Student: The target is Genomic island nu Sa alpha2, and the binder is a 79-residue minibinder.

Target sequence: MNTFHIALKRLPEEVQEMIMDKKLNDVLMYFMEHEVQDYYLMKYLSNIAHLKDEVEYHEMVASIYHFHFNYEVDAYDAAYYHYWRSLELTSFKDIELLEEFLQILDEPDFDIIEAENIEYIKNQIRLLKR

Starting design: MTEEEKAEERKRIVNGAEIAVENARKRVAVYRKQLIQELKDAGEDTPEGLQAVEELLELIFEGALKAIGRHFGKLYNAV

The two are predicted to dock like this:
């Protein structure tokens, strides 16, 4: 059994099926609708995103930290990590992702974003729109 | 997808947005408790200090509402 399947098997069965079917937006909805309180499940979801290392998986995990577990002390930091990884995976060339990233600055909770990173994203957008 | 399935998915997304707003309220409650305790520890739990905390919490909640609207609106429009 590989490390992906080990992590997957720790999740609720419905979530396992959603991931296997690549219905990743359903995972956030499941967590919210069932009021999932077990924050440790995010360790397994983060492991899955790391192993797959694809934008869709990182966006799924970030959204659950951001909109479901947002009351946890480290949730915004974790969401930021996965959003940033999505930008890296697209080599900072996906304008939609870059613009969405800048919009999180509307939330004071993302105060961890360094000014250097903000300027880099703005410059990437300017370069891509030329 | 059938029109009935699309309508059910849109309703589910709206319900998700409502839950996300409730989660944002939970986060504000956690921050209020923490920030008020910090004021008390510093001897600054004055009317002015308490008002500053509420102003910050309003900014936090407003930002969260904007993020929820962007995320769930994008999901809603994609159905």
């Amino acid at each position: 059994m590989n490390t992906f399947h080990i992590a997957l098997k720790r999740l609720p069965e419905e979530v396992q099926e959603m991931i296997m079917d690549k219905k990743l937006n359903d995972v956030l909805m499941y967590f919210m609708e069932h009021e999932v309180q077990d924050y440790y499940l995010m360790k397994y979801l983060s492991n899955i995103a790391h192993l797959k290392d694809e934008v869709e998986y990182h966006e799924m995990v970030a959204s659950i930290y951001h909109f479901h577990f947002n009351y946890e002390v480290d949730a915004y930091d974790a969401a930021y990590y996965h959003y940033w990884r999505s930008l890296e995976l697209t080599s900072f060339k996906d304008i939609e992702l870059l613009e969405e990233f800048l919009q999180i600055l509307d939330e004071p909770d993302f105060d961890i974003i360094e000014a250097e990173n903000i300027e880099y994203i703005k410059n990437q957008i300017r370069l891509l729109k030329r | 997808m059938t029109e009935e399935e699309k309508a059910e998915e849109r309703k589910r997304i709206v319900n998700g947005a409502e839950i996300a707003v409730e989660n944002a309220r939970k986060r504000v409650a956690v921050y209020r408790k923490q920030l008020i305790q910090e004021l008390k520890d510093a001897g600054e739990d004055t009317p002015e200090g308490l008002q500053a905390v509420e102003e910050l919490l309003e900014l936090i909640f407003e930002g969260a509402l904007k993020a929820i609207g962007r995320h769930f609106g994008k999901l809603y429009n994609a159905v």

How does this design sit on the target?

Tutor: Every structure and outcome here is computed, with no laboratory measurement behind it. The binder lays two helices against the target. On helix 1, R12 and I19 lie by target M29, M32 and E33, while N23, K26 and R27 meet the loop around target N70 and Y71. On helix 2, A67, I68, H71 and F72 gather around target F67, and R70 and K74 pair with acidic target residues.

Each round is compared with the working design, the best so far, and its substitutions are kept only if predicted to improve on it.

Student: Round 1 is N23R/A24L/F72L. What do those residues do, and what happens?

Tutor: Binder N23 hydrogen-bonds to the backbone of target F67 and H68, A24 grazes target N70, and F72 rests against target M32 and F67. The variant is predicted to bind far worse and has no reliable placement. Lost hydrogen bonds or poorer packing could be responsible, but the effects cannot be separated.

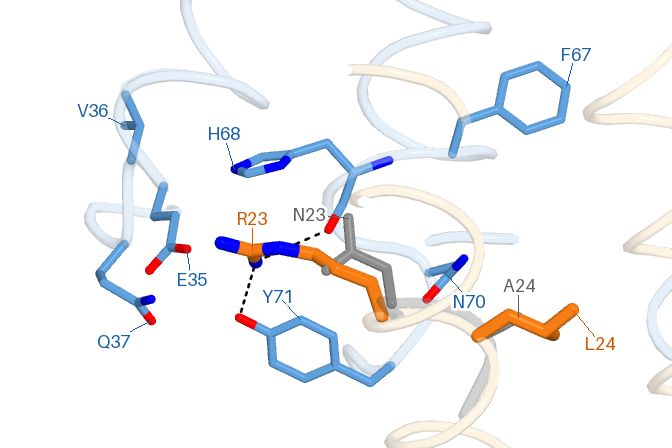
N23R and A24L near target F67, H68 and N70, with old side chains gray, new ones orange and target residues blue. Here and below, any dashes link polar atoms that lie close in one sampled model; the text goes by what most predictions agree on, which may be fewer bonds.

Student: What about F72H alone, in round 2?

Tutor: This replaces the ring lying against target M32 and F67. It is computed to be highly unfavorable, leaving the binder's position uncertain. Histidine is smaller and more polar, so this patch probably needs a hydrophobic partner, and a ring alone is not enough.

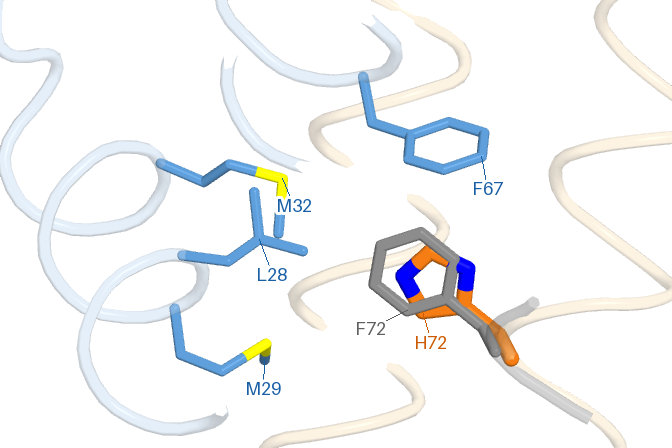
F72H, overlaid on the earlier pose, near target L28, M29, M32 and F67.

Student: And R12V/K74Q/L75Y in round 3?

Tutor: Binder R12 forms salt bridges with target D26 and E33, K74 does so with target E96 and E100, and L75 touches target N25. The variant is far less likely to bind, by the model, and no dependable complex emerges. Removing positive charges from an acidic surface is a plausible cause, though the bulkier Y75 may contribute.

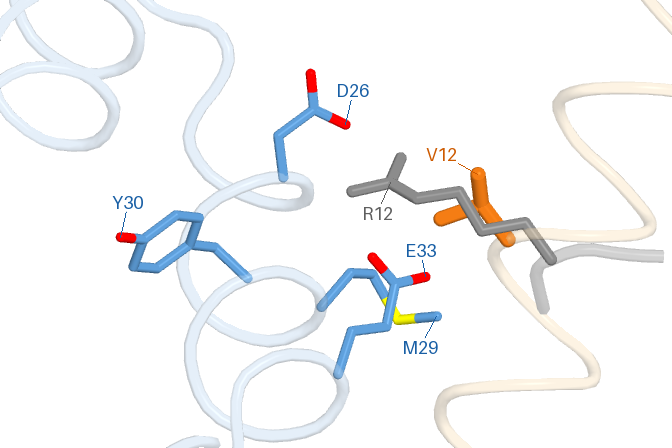
R12V, overlaid on the earlier pose, near target D26, M29 and E33.

Student: Round 4 tries I13M/G16D. Where do they sit?

Tutor: Both are on helix 1, where I13 brushes target M29 and G16 just reaches target M29 and M32. The pair is predicted to impair binding severely. There is no trustworthy arrangement to inspect, but aspartate may be poorly tolerated beside those methionines and the acidic target E33. I13M could share the blame.

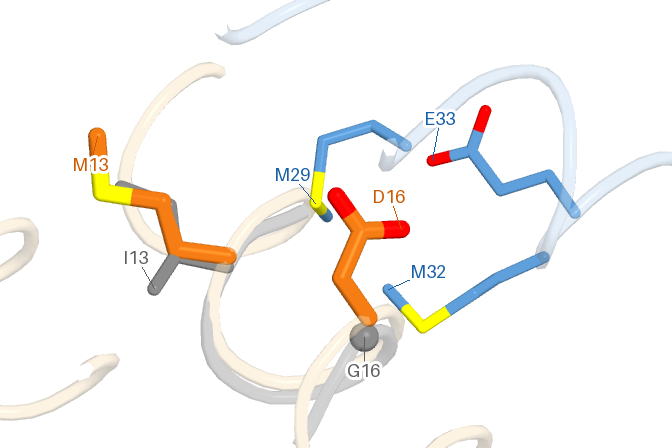
G16D and I13M, overlaid on the earlier pose, near target M29, M32 and E33.

Student: How does A64H fare in round 5?

Tutor: Binder A64, on helix 2, makes only glancing contact with target E107. The substitution is predicted to weaken binding. The histidine hydrogen-bonds to target Y76 and D109, but binder N23 loses its backbone hydrogen bond to target N70. Accommodating the larger side chain may shift the binder, costing more than the new bonds return.

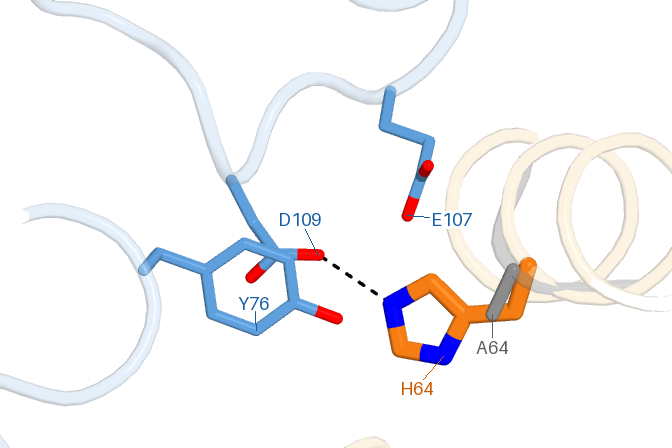
A64H with target Y76, E107 and D109.

Student: Round 6 is R12W. What follows?

Tutor: Besides pairing with target D26 and E33, binder R12 lies along target M29. With tryptophan, the design is predicted to bind much worse and cannot be placed with confidence. Tryptophan offers hydrophobic surface but no salt bridges, suggesting that arginine's charge or flexible shape matters here.

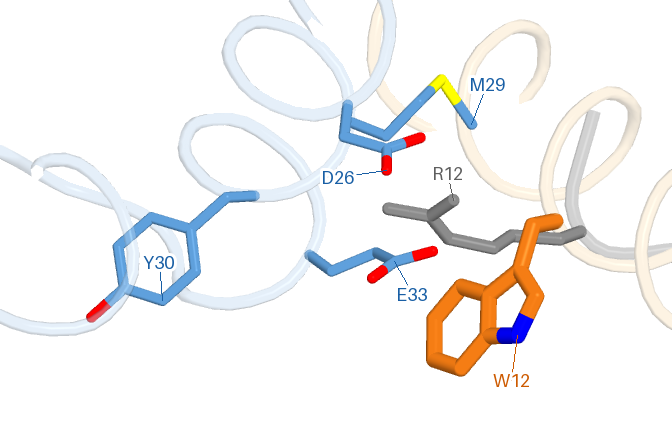
R12W, overlaid on the earlier pose, near target D26, M29 and E33.

Student: And V30A in round 7?

Tutor: Binder V30, on helix 1, lightly touches target Y71. The substitution is computed to be unfavorable. Alanine keeps no consistent contact with the target, so even that marginal cover for the tyrosine may be useful.

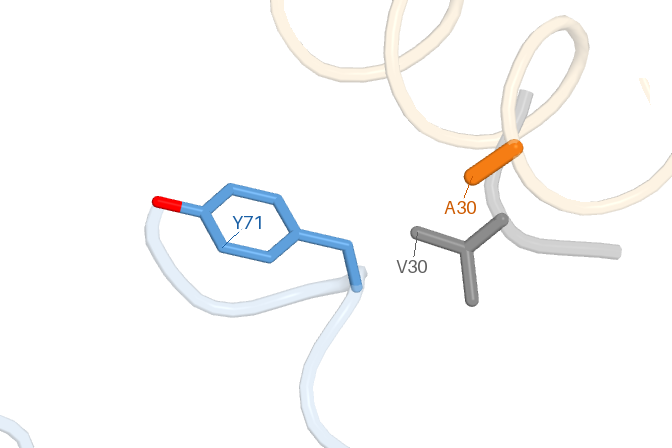
V30A beside target Y71.

Student: What does G63S/R70N do in round 8?

Tutor: On helix 2, G63 skims target D106 and E107, while R70 hydrogen-bonds to target Q103 and forms a salt bridge with D106. The variant is less likely to bind, by the model. Binder S63 now rests on target E107, and some packing appears elsewhere. The new asparagine still bonds to target Q103 but loses that residue's backbone and the salt bridge, and binder N23's backbone bond also goes. The polar losses may outweigh the added packing.

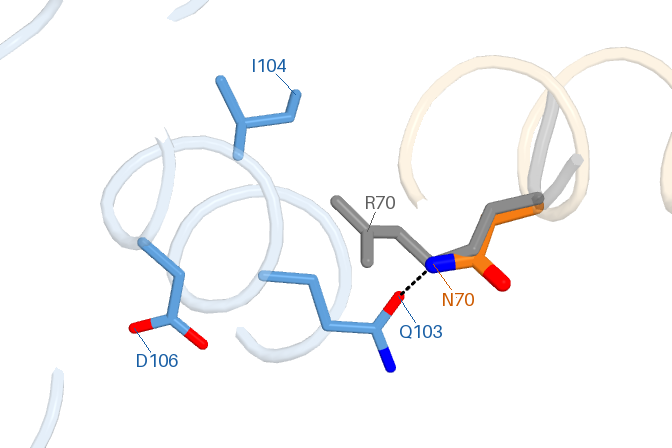
R70N with target Q103, I104 and D106.

Student: Round 9 is K74M. How does it compare?

Tutor: Binder K74 pairs with target E96 and E100. Methionine there is predicted to impair binding. It hardly reaches E100, and both binder R70's salt bridge and N23's backbone bond disappear. Since methionine has similar length, the missing charge is the likely reason.

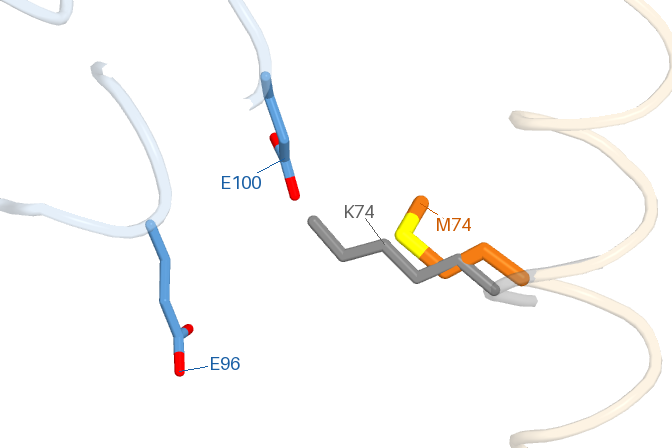
K74M with target E96 and E100.

Student: What about R27Q/I60V in round 10?

Tutor: Binder R27 bonds to the backbone of target N70, lies against Y71 and Y76, and forms a salt bridge with D109. Binder I60 touches target P108. The pair is computed to be strongly unfavorable, with no reliable bound arrangement. Losing arginine's network is a reasonable suspect, although neither substitution is tested alone.

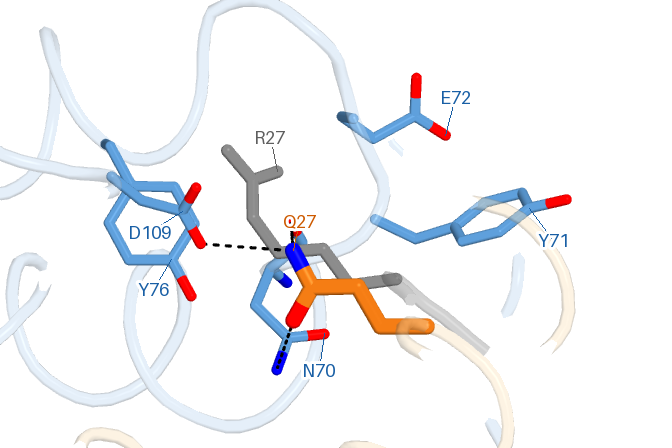
R27Q with target N70, Y71, Y76 and D109.

Student: And I60S in round 11?

Tutor: This removes the helix 2 isoleucine resting on target P108. It is predicted to improve binding, and I60S enters the working design. Serine hydrogen-bonds to target D109, so a small hydrogen-bond donor seems to suit this acidic loop.

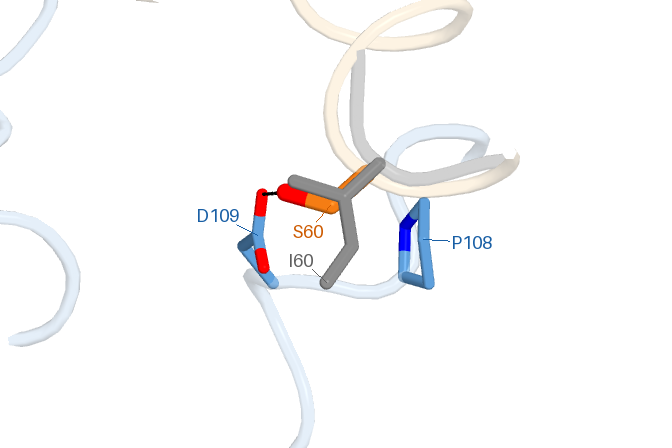
I60S with target P108 and D109.

Student: Round 12 brings G16V/H71F. What happens?

Tutor: Binder G16 scarcely reaches target M29 and M32, and H71 lies against target F67. The pair is predicted to strengthen binding, and both join I60S in the working design. V16 sits against target M29, M32 and E33, while F71 contacts target L28 and S63 as well as F67. Fuller coverage of this largely hydrophobic patch probably helps, though neither substitution can be credited alone.

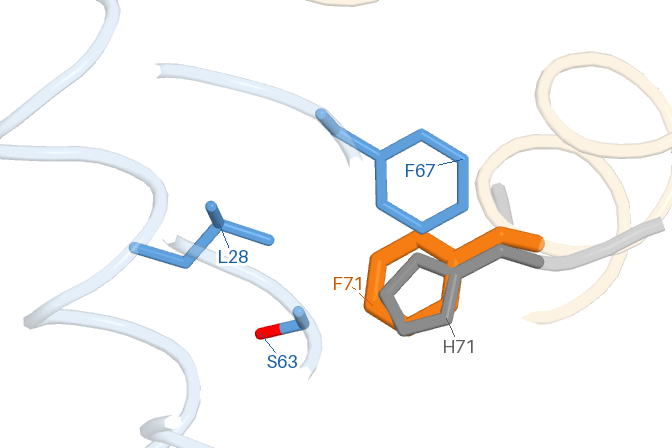
H71F with target L28, S63 and F67.

Student: How about R27Y/A67L/I68M in round 13?

Tutor: Binder R27 links target N70 and D109, while A67 and I68 both touch target F67. The variant is far less likely to bind, by the model, and its placement is unresolved. Tyrosine cannot keep the salt bridge, and leucine may crowd F67, but the cause remains open.

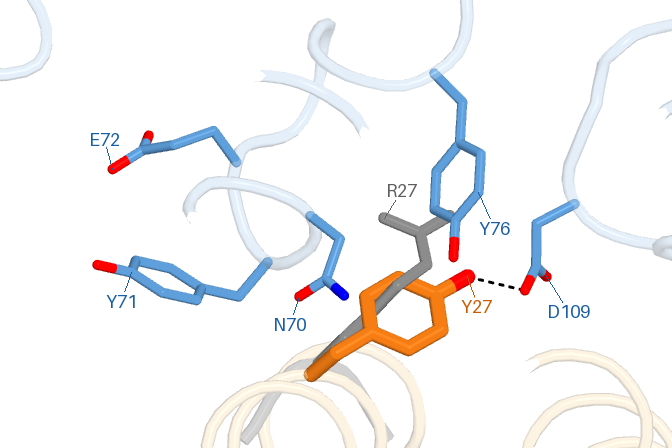
R27Y with target N70, Y71, Y76 and D109.

Student: Round 14 is R12Y/N23S/S60I. What is the result?

Tutor: In the working design, R12 pairs with target E33, N23 bonds to the backbone of target F67 and H68, and S60 bonds to target D109. The set is predicted to weaken binding greatly. Y12 keeps its packing but trades the salt bridge for a hydrogen bond. S23 bonds to target H68 and N70 but misses F67, and I60 only grazes target P108 and D109. With packing also lost elsewhere, several losses may be adding up.

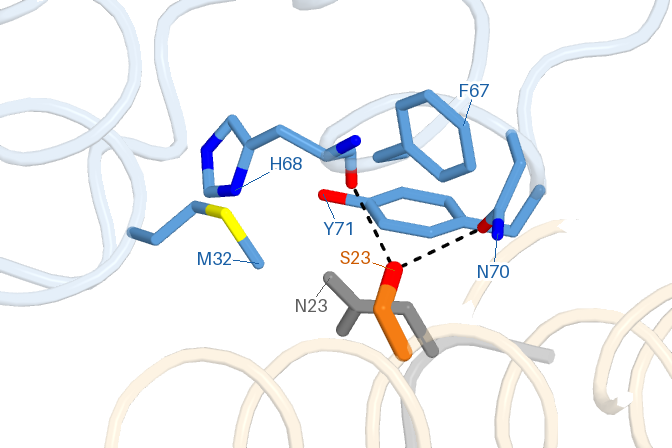
N23S with target F67, H68 and N70.

Student: And E9R/Y31R/S60I in round 15?

Tutor: On helix 1, E9 has no consistent contact, though it lies near the like-charged target D26 in the starting design, and Y31 brushes target D109 and D111. Binder S60 bonds to D109. The combination is computed to be favorable and becomes the working design. R9 forms a salt bridge with target D26, R31 forms one with target D109, and I60 rests on P108 and D109. Since serine beats isoleucine in round 11, the arginines probably supply the gain by matching the target's negative charge.

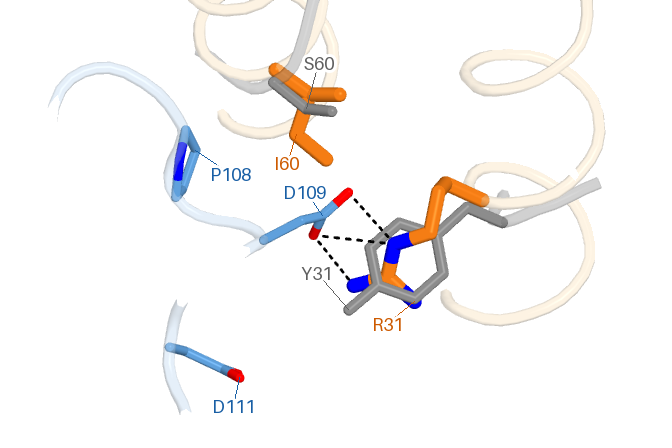
S60I and Y31R with target P108, D109 and D111.

Student: What does R9V/R12P/A24E do in round 16?

Tutor: Binder R9 and R12 pair with target D26 and E33 respectively, and A24 lies just within reach of target N70. The variant is predicted to bind far worse. E24 gains a hydrogen bond to N70, but V9 and P12 lose the salt bridges. The shift toward negative charge likely hurts, and proline may also distort helix 1.

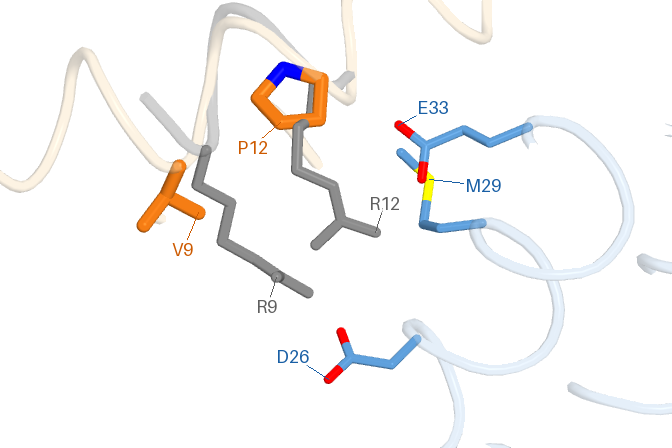
R12P and R9V with target D26, M29 and E33.

Student: Round 17 is V16F/N23T/R27D. How does it fare?

Tutor: Binder V16 covers target M29, M32 and E33, N23 bonds to the backbone of target F67, and R27 pairs with target D109. The set is predicted to impair binding sharply. F16 touches the same residues as valine, T23 makes packing contacts without the hydrogen bonds, and D27 puts a negative charge near D109. Repulsion and lost backbone bonds are plausible causes.

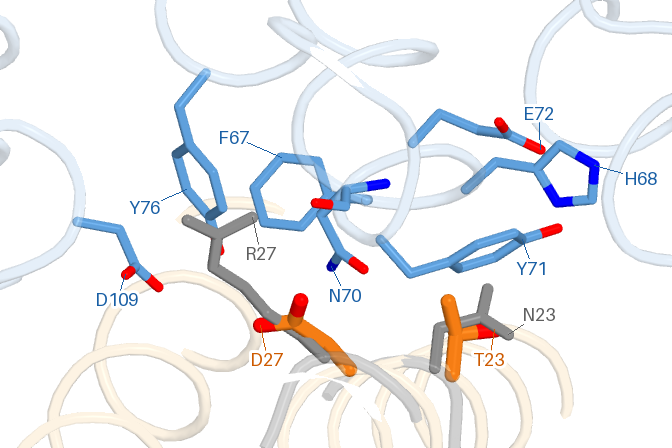
R27D and N23T with target F67, H68, N70, Y71 and D109.

Student: Which design ranks highest overall?

Tutor: The one from round 15, which is predicted to bind far better than the start and has a confidently modelled interface. It carries E9R/G16V/Y31R/H71F, with position 60 back at isoleucine.

Final design: MTEEEKAERRKRIVNVAEIAVENARKRVAVRRKQLIQELKDAGEDTPEGLQAVEELLELIFEGALKAIGRFFGKLYNAV

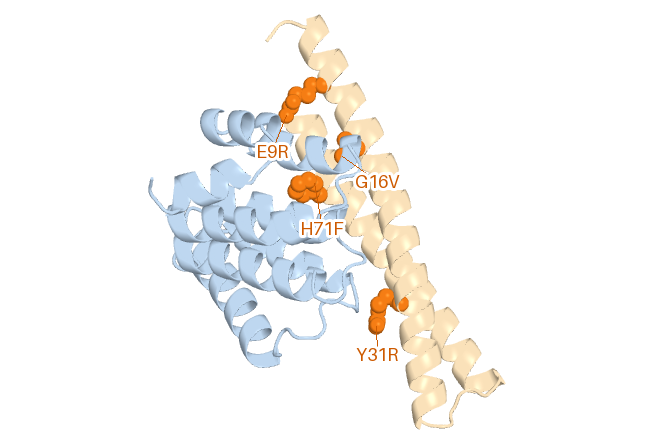
The final complex, with the target pale blue, the binder pale orange and side chains that differ from the start as orange spheres.

Student: What does this target want from a binder?

Tutor: The predictions favor a hydrophobic center bordered by positive charge. Binder V16, I19, A67, I68, F71 and F72 cover the patch formed by target L28, M29, M32 and F67, with the most direct evidence for phenylalanine at 72.

Around it, they favor binder R9 and R12 facing target D26 and E33, R27 and R31 facing D109, R70 facing Q103 and D106, and K74 facing E96 and E100. Single substitutions support R12 and K74, while the others rest on contacts and combined changes, as does asparagine at 23 for bonding to the target backbone. Valine is preferred to alanine at binder position 30. Position 60 accepts isoleucine, but serine does better in the only isolated comparison and is untested alongside R9 and R31.

The predictions argue against stripping those positive charges, placing acids near the target's acids, or making the hydrophobic center more polar. They also disfavor gaining a new contact at the expense of the hydrogen bonds around target N70.